The target is the Mop domain of the molybdenum import ATP-binding protein ModC from Mesorhizobium japonicum.

Target sequence: GLSALNILPGTIVAISPGEGPAVEVGIDCNGATVLARITEQSRQALELRLGGNVFAVVKTVSFDRAN

Starting nanobody, numbered sequentially along the chain: QVQLVETGGGLVQPGGSLRLSCTASGFTVSDNFMNWVRQAPGKGLEWLSGISGGDGTIYYADSVKGRFTISRDNAKNTLYLQMNSLQPDDTAVYFCAKMKYAMDDSGTFILVADYWGQGTQVTVSS

The two are predicted to dock like this:
Amino acid sequence: GLSALNILPGTIVAISPGEGPAVEVGIDCNGATVLARITEQSRQALELRLGGNVFAVVKTVSFDRAN
Amino acid sequence: QVQLVETGGGLVQPGGSLRLSCTASGFTVSDNFMNWVRQAPGKGLEWLSGISGGDGTIYYADSVKGRFTISRDNAKNTLYLQMNSLQPDDTAVYFCAKMKYAMDDSGTFILVADYWGQGTQVTVSS
């Protein structure tokens, strides 16, 4: 289910150029499409490819105090 | 060459506690983004917590914040997950993972696991 909505496993279904250094990555997460706009440098560093398995964390990051 | 080995799983009563350990070889835990992920029976993967390399910034999924604590011991090259107030729906195989991430300016993260451990089973049952 979707009870853990702050991080979703997904599969990359689209990679396309954006403005300037940006690359738009489309991720299919159990039928829902998540779009992330990252740099081409980040895409290469993470080795993102069509069909690749990733986790999408959409607008939710919980922080704790650093020790 | 690179290896992650999880230990500390087991059977525990509801309300109980367990501490998981993940010992790394082939890389330095404190230099990397280290994470805990779980998979319940018949379910997908759920990211739980991470600790960044260097400054040690800690992140939690909302579902475990306040109950789980991530930490590391640099001398032992080991990552820990202290799990308190365990309930039956915490039953899962727990994996540690070395991950990379990218965040866009709209707040979306992409996480990619470089290496996974074999996992350790945690069962919470009365």

Nothing here is measured: all structures and effects on binding are computed predictions.

## Step 1: D105E/F109W/V112A

D105E/F109W/V112A, in the binder's CDR3, is predicted to be neutral for binding. W109 keeps the backbone hydrogen bond and packing with target V57 but loses target V61. The smaller A112 still rests on target L46, and E105 only grazes target R37, as aspartate does. The binder shifts, exchanging one set of framework contacts with target F55 for another. The starting design remains the current lead.

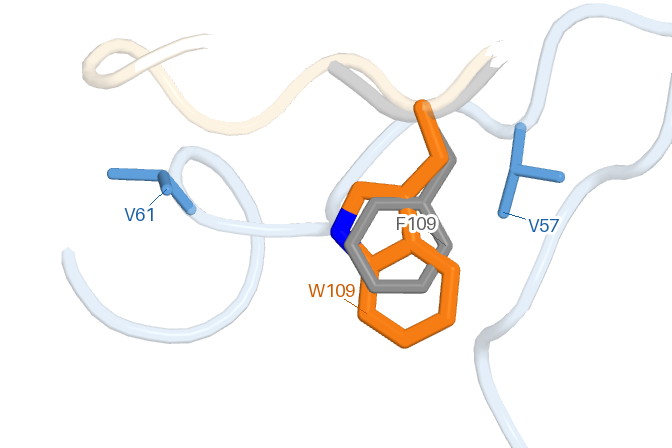
F109W, with the old side chain in gray, the new one in orange, and target V57 and V61 in blue. Each close-up shows one of several predicted models, with close polar atoms joined by dashes; some don't hold up in repeat predictions, and the text doesn't count them.

## Step 2: I58T/T108I/L111P

With I58T/T108I/L111P, predicted binding suffers. In the current lead, binder L111 pairs its backbone with F55 in a target strand and lies against target V57. Proline has no amide hydrogen and could disrupt that pairing, but the variant cannot be placed reliably, so this is an inference.

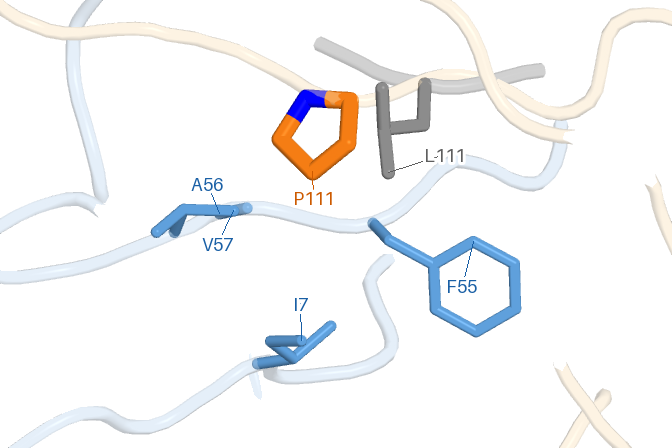
L111P beside target I7, F55, A56 and V57.

## Step 3: I58T/Y101M/L111M

Following I58T/Y101M/L111M, the binder is expected to hold the target about as tightly as the current lead, which is retained. Methionine preserves a hydrophobic side chain and an ordinary backbone at binder position 111, while Y101 has only a glancing contact with target L46 to lose. That may explain the tolerance, although the new binding geometry is uncertain.

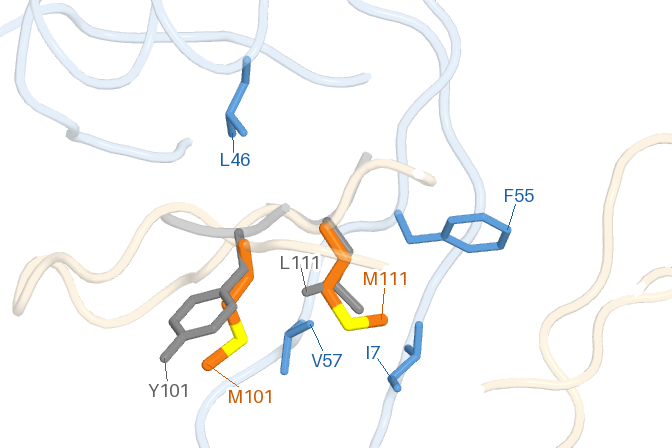
L111M and Y101M with target I7, L46, F55 and V57.

## Step 4: I58L/D105W/V112I

I58L/D105W/V112I is computed to be unfavorable for binding. It enlarges binder V112, which sits on L46 in the target helix, and replaces an acidic residue near target R37 with a bulky aromatic one. Crowding is possible, but no dependable structure shows it.

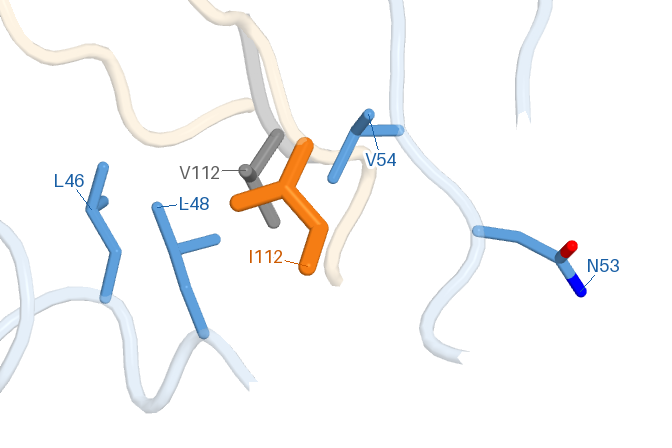
V112I near target L46, L48, N53 and V54.

## Step 5: T57A/M99I/L111N

Modelled binding weakens with T57A/M99I/L111N. Binder T57 and M99 have little or no steady contact in the current lead, whereas L111 covers target V57. A polar asparagine plausibly suits this hydrophobic surface poorly, though the variant's own contacts are unresolved.

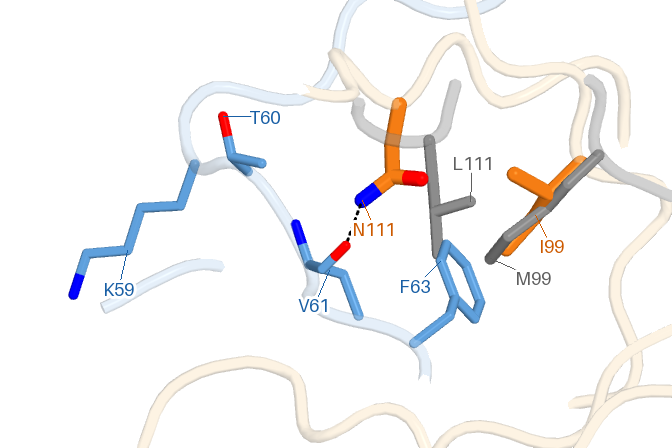
L111N and M99I, with the old binder overlaid on the new pose, near target K59, T60, V61 and F63.

## Step 6: G56K/A102R/V112M

After G56K/A102R/V112M, the nanobody is predicted to bind less tightly. In the current lead, the small A102 fits against target I38 and L46, and binder V112 also meets that leucine. A long, charged arginine may be hard to accommodate there, but the new complex is too uncertain to confirm this.

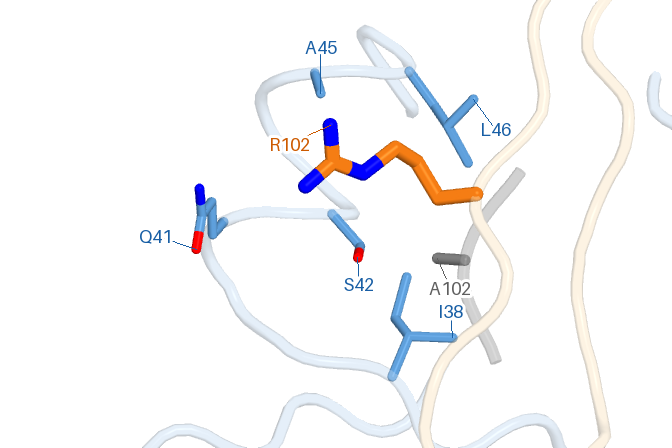
A102R among target I38, Q41, S42, A45 and L46.

## Step 7: G56I/Y59L/V112W

G56I/Y59L/V112W is unfavorable for predicted binding. It removes the CDR2 aromatic ring that lies against target V61 and F63, and puts a much larger side chain at a position facing target L46. Either could be costly, and no reliable placement emerges to distinguish them.

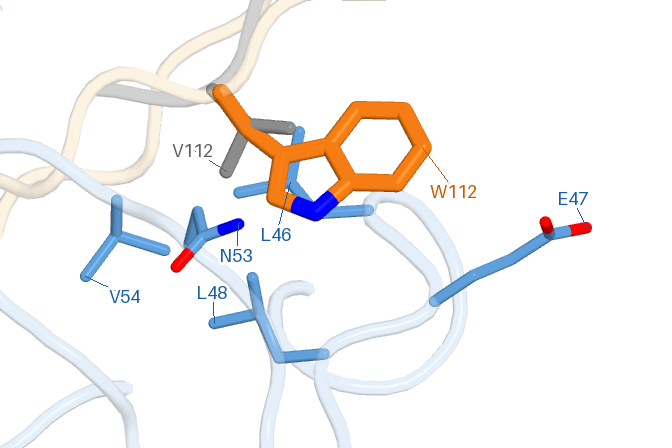
V112W with target L46, E47, L48, N53 and V54.

## Step 8: I58T/M99A/V112A

In the case of I58T/M99A/V112A, computed binding declines, and the binder's position is poorly defined. I58T and V112A each appear in an earlier neutral combination, which casts suspicion on M99A or on the changes acting together. Binder M99 has no steady target contact in the current lead, so the contacts do not explain the result.

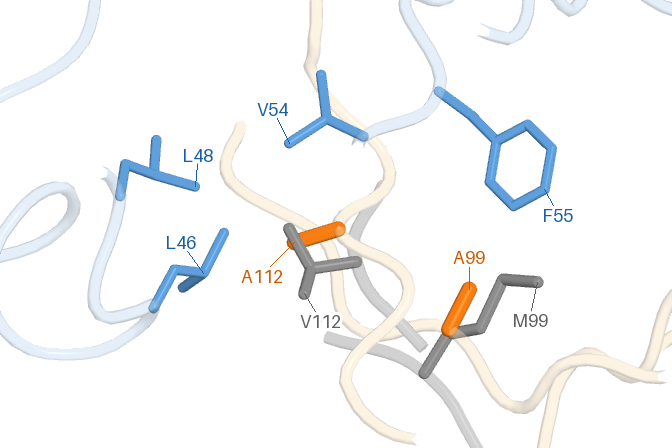
V112A and M99A near target L46, L48, V54 and F55.

## Step 9: K100R/L111P

Following K100R/L111P, weaker binding is expected. In the current lead, K100 hydrogen-bonds to the backbone of target A45 and leans on target L46. Arginine keeps the charge with a different shape, while proline again threatens the pairing with target F55. Both L111P variants fare worse, although neither yields a trustworthy structure or isolates that change.

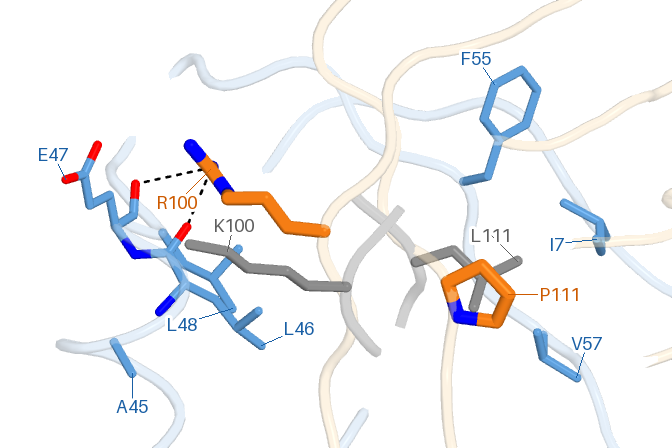
K100R and L111P with target A45, L46, F55 and V57.

## Step 10: A102I/D104Q/T108M

A102I/D104Q/T108M is predicted to be unfavorable for binding. Binder D104 lies against target R37 and hydrogen-bonds to its backbone, so glutamine may forfeit a useful charge attraction. Isoleucine adds bulk where binder A102 meets target I38 and L46. Both explanations are tentative because the new arrangement is unclear.

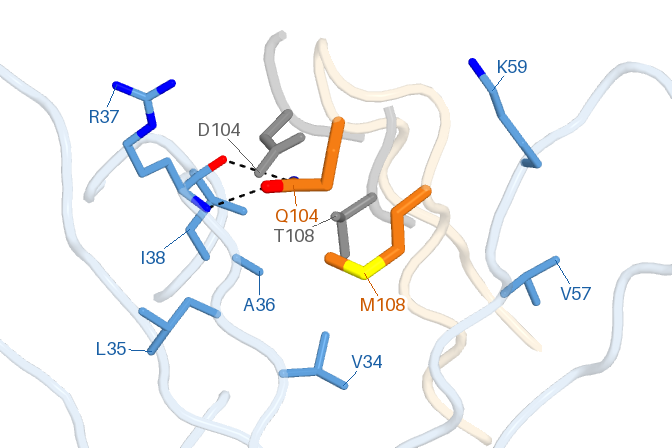
T108M and D104Q near target V34, A36, R37, I38 and V57.

## Step 11: I58V/Y59N/L111F

With I58V/Y59N/L111F, modelled binding is essentially unaffected, and the starting design stays the current lead. The variant has no well-defined placement. The outcome nevertheless suggests that binder position 111 accepts another large hydrophobic residue, and that the Y59 ring on target V61 and F63 is dispensable or its loss offset.

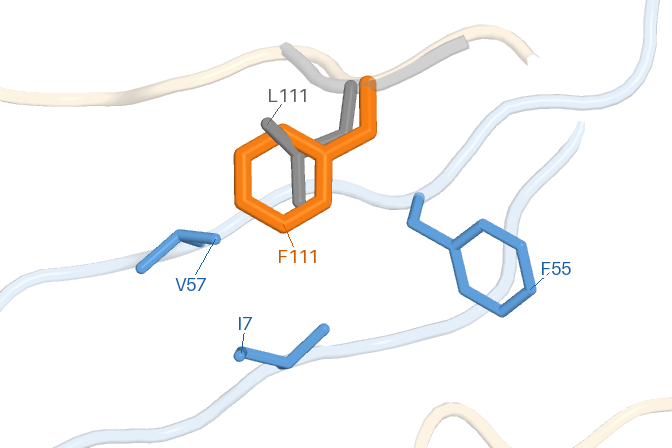
L111F beside target I7, F55 and V57.

## Step 12: K100A/G107D/V112P

Following K100A/G107D/V112P, the nanobody is predicted to bind more tightly, and this variant becomes the current lead. Where glycine only brushes the target, D107 forms a backbone-to-backbone hydrogen bond with target loop residue K59. A100 gives up lysine's contacts with target A45 and L46 for target I38, and P112 stays on target L46.

The binder repositions, so that Y101 hydrogen-bonds through its backbone to target T39 and S42, while D104 leaves target R37. A less flexible CDR3 may favor this arrangement, but no single change can be credited.

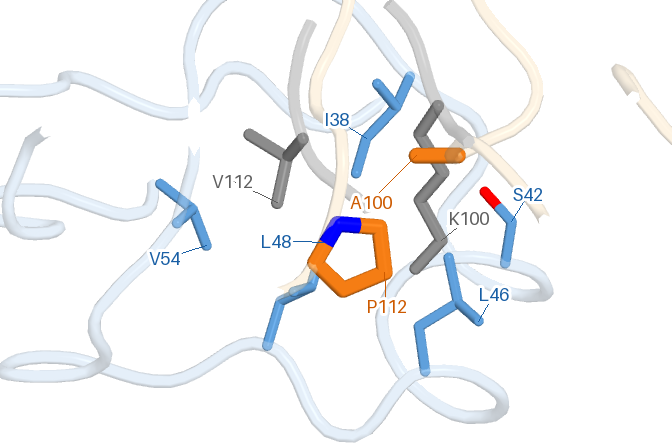
K100A and V112P, with the old binder overlaid on the new pose, near target I38, S42, L46, L48 and V54.

## Step 13: T108I/F109W

T108I/F109W is strongly favorable for predicted binding, and both changes join the current lead. Binder T108 already contacts target V34, A36 and A56; isoleucine keeps these and adds target L35 and V58. A fully nonpolar side chain probably suits this hydrophobic strand surface better than threonine does. W109 retains the backbone bond to target V57 and the packing on target K59, and its larger ring also covers that valine.

Each change appears earlier in a set that brings no gain, so their value may depend on the repositioned CDR3 or on the accompanying changes.

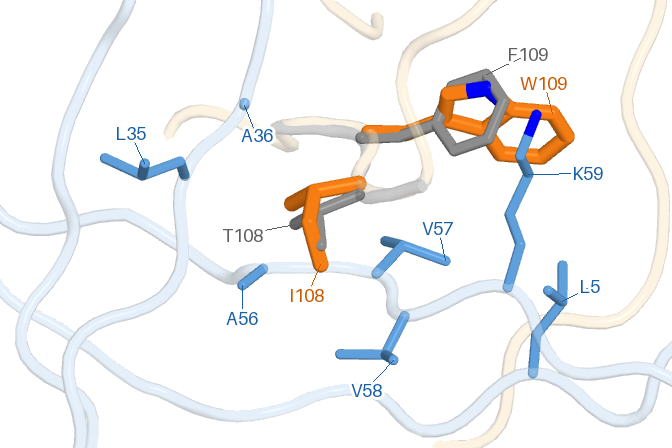
T108I and F109W with target L35, A36, A56, V57, V58 and K59.

## Step 14: Y101L/I108F/A113S

Computed binding is about the same with Y101L/I108F/A113S, and these changes are not kept. L101 preserves the bonds to target T39 and S42, as expected for contacts made by the backbone. F108 retains target V34 and V58 but loses the rest of isoleucine's patch. S113 bonds to the backbone of target N53 without alanine's packing, and a new bond from binder Y115 to target A45 may offset the losses.

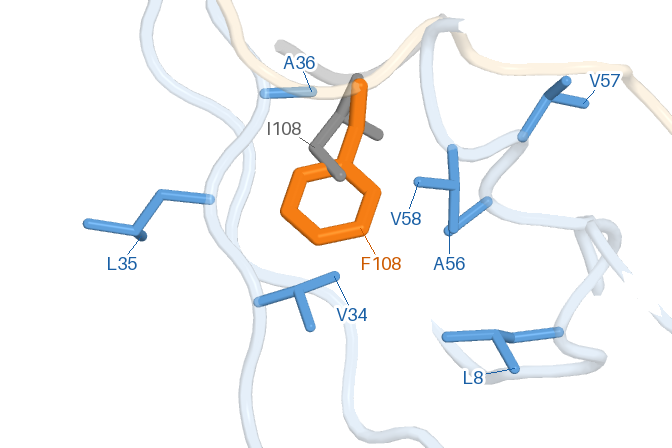
I108F among target V34, L35, A36, A56 and V58.

## Step 15: Y101M/L111M/P112A

After Y101M/L111M/P112A, tighter binding is expected, and the variant becomes the current lead. M111 keeps leucine's backbone bond to target F55 and its packing on target F55 and V57. M101 loses the bonds to target T39 and S42, and A112 only skims target L46 and L48, which proline presses against.

The binder shifts, bringing its M99 and framework V37 and W47 onto target F55. Better burial of that ring may outweigh the looser hold on the helix. Y101M and L111M are also part of the neutral step 3, so context appears to matter.

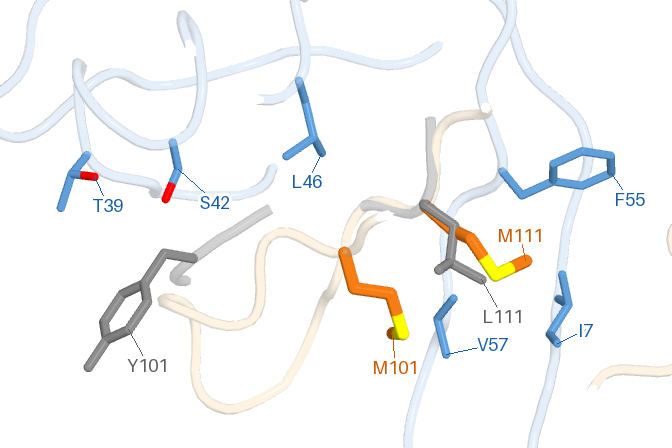
L111M and Y101M near target I7, T39, S42, L46, F55 and V57.

## Step 16: A100K/M111L/A112V

A100K/M111L/A112V is predicted to be highly unfavorable for binding. Of these restored starting residues, K100 and V112 both contact target L46, and L111 keeps the backbone bond to target F55 but no longer packs against it. Binder V37, W47 and M99 also leave that ring. New contacts with target A4 and L5 apparently do not compensate.

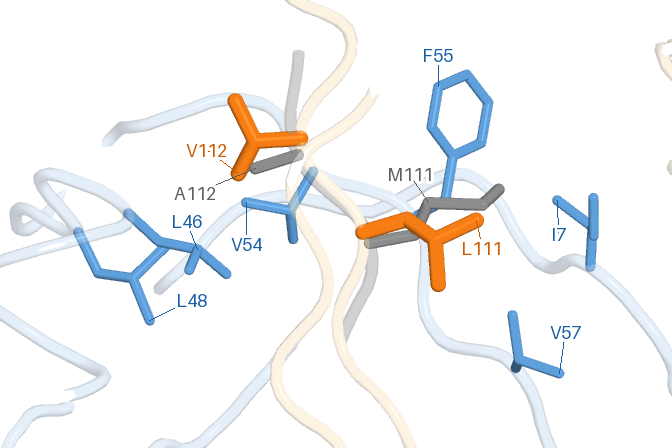
M111L and A112V with target L46, L48, V54, F55 and V57.

## Step 17: I58T/D107G/M111L

With I58T/D107G/M111L, modelled binding suffers greatly. G107 loses the backbone bond to target K59, and L111 again loses packing on target F55. Binder D104 moves from target I38, T39 and S42 back to target R37. Binder position 58 has no steady contact before or after, so the CDR3 changes are the likelier cause.

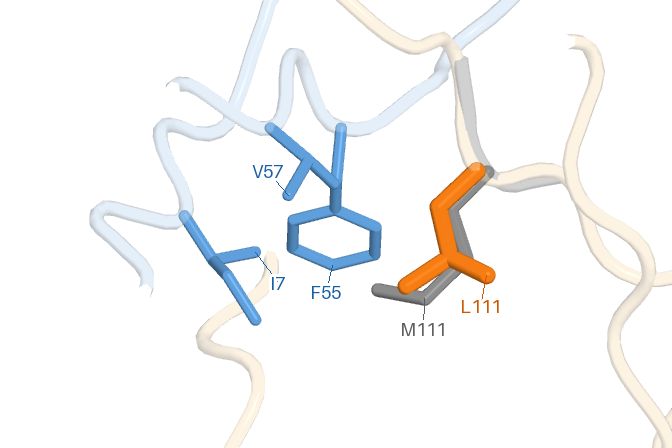
M111L beside target I7, F55 and V57.

## Step 18: A100K/M101Y/M111S

Following A100K/M101Y/M111S, the nanobody is expected to bind far less tightly. Serine is probably too small and polar to replace methionine on target F55 and V57, and lysine adds bulk and charge beside target L46. These are inferences from the current lead, since the variant cannot be positioned with confidence.

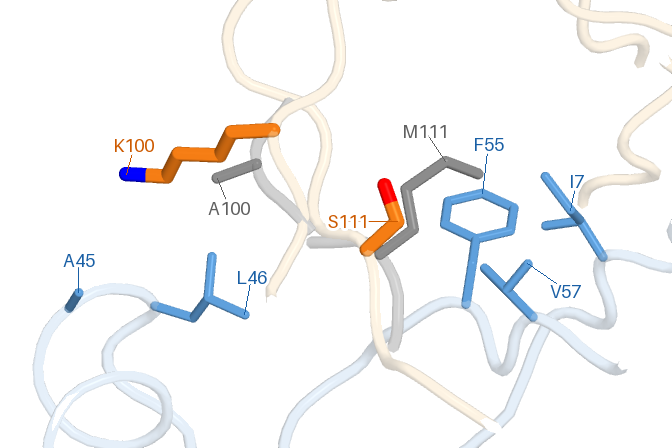
M111S and A100K near target I7, A45, L46, F55 and V57.

## Step 19: A102R/M111L

A102R/M111L is computed to be highly unfavorable for binding, and its contacts are undetermined. In the current lead, A102 lies just within reach of target I38, S42 and L46, where arginine may not fit. Both A102R variants fare worse, as does every variant that replaces binder M111, so either change could contribute.

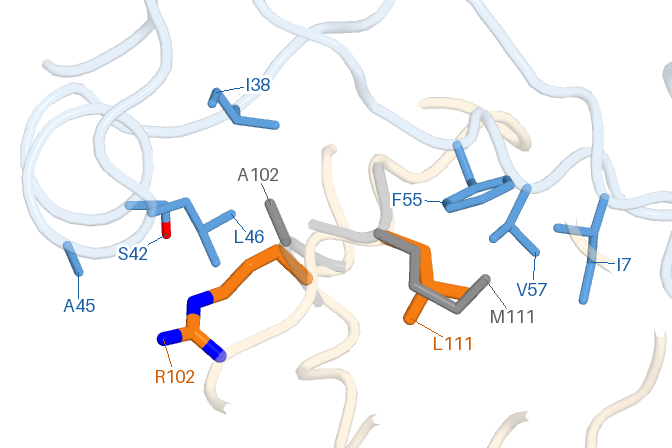
M111L and A102R with target I38, S42, L46, F55 and V57.

## The resulting design

The best design is that of step 15, which differs from the start by K100A/Y101M/G107D/T108I/F109W/L111M/V112A. Its predicted binding is far better than that of the starting nanobody, and its interface is modelled with confidence.

Final sequence: QVQLVETGGGLVQPGGSLRLSCTASGFTVSDNFMNWVRQAPGKGLEWLSGISGGDGTIYYADSVKGRFTISRDNAKNTLYLQMNSLQPDDTAVYFCAKMAMAMDDSDIWIMAADYWGQGTQVTVSS

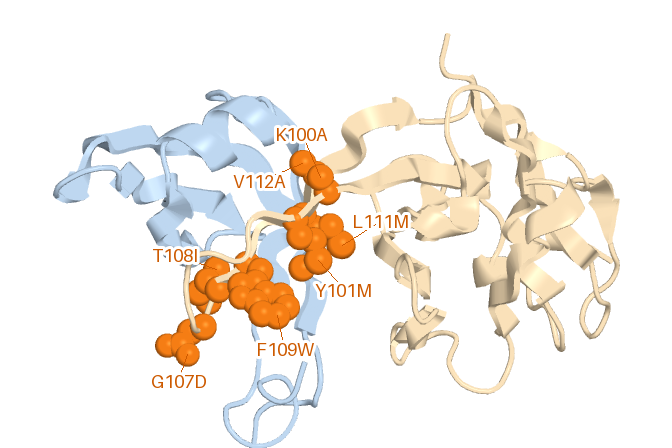
The whole final complex, with the target in pale blue, the binder in pale orange and the side chains that differ from the start as orange spheres.

## What the target wants from a binder

The predictions favor a CDR3 that pairs its backbone with the target's: binder D105, D107, W109 and M111 bond to target R37, K59, V57 and F55, respectively. Binder D104 adds hydrogen bonds to target T39 and S42.

Hydrophobic side chains fill out this segment. Isoleucine suits binder position 108, against target V34, A36 and V58, and phenylalanine appears tolerated. Tryptophan at 109 spans target V57 and K59. Binder I110, never varied, sits among target V25, I27, A36, I38, L48 and V54. Methionine at 111 joins binder V37, L45, W47 and M99 around target F55. Near the target helix, the best design has small alanines at binder positions 100, 102 and 112.

The predictions disfavor proline or small polar residues at binder position 111, bulky residues at 102, and side chains larger than valine at 112. Once target F55 is enclosed, they also disfavor sets that restore L111, K100 or G107. Every step combines changes, so these preferences are best applied together.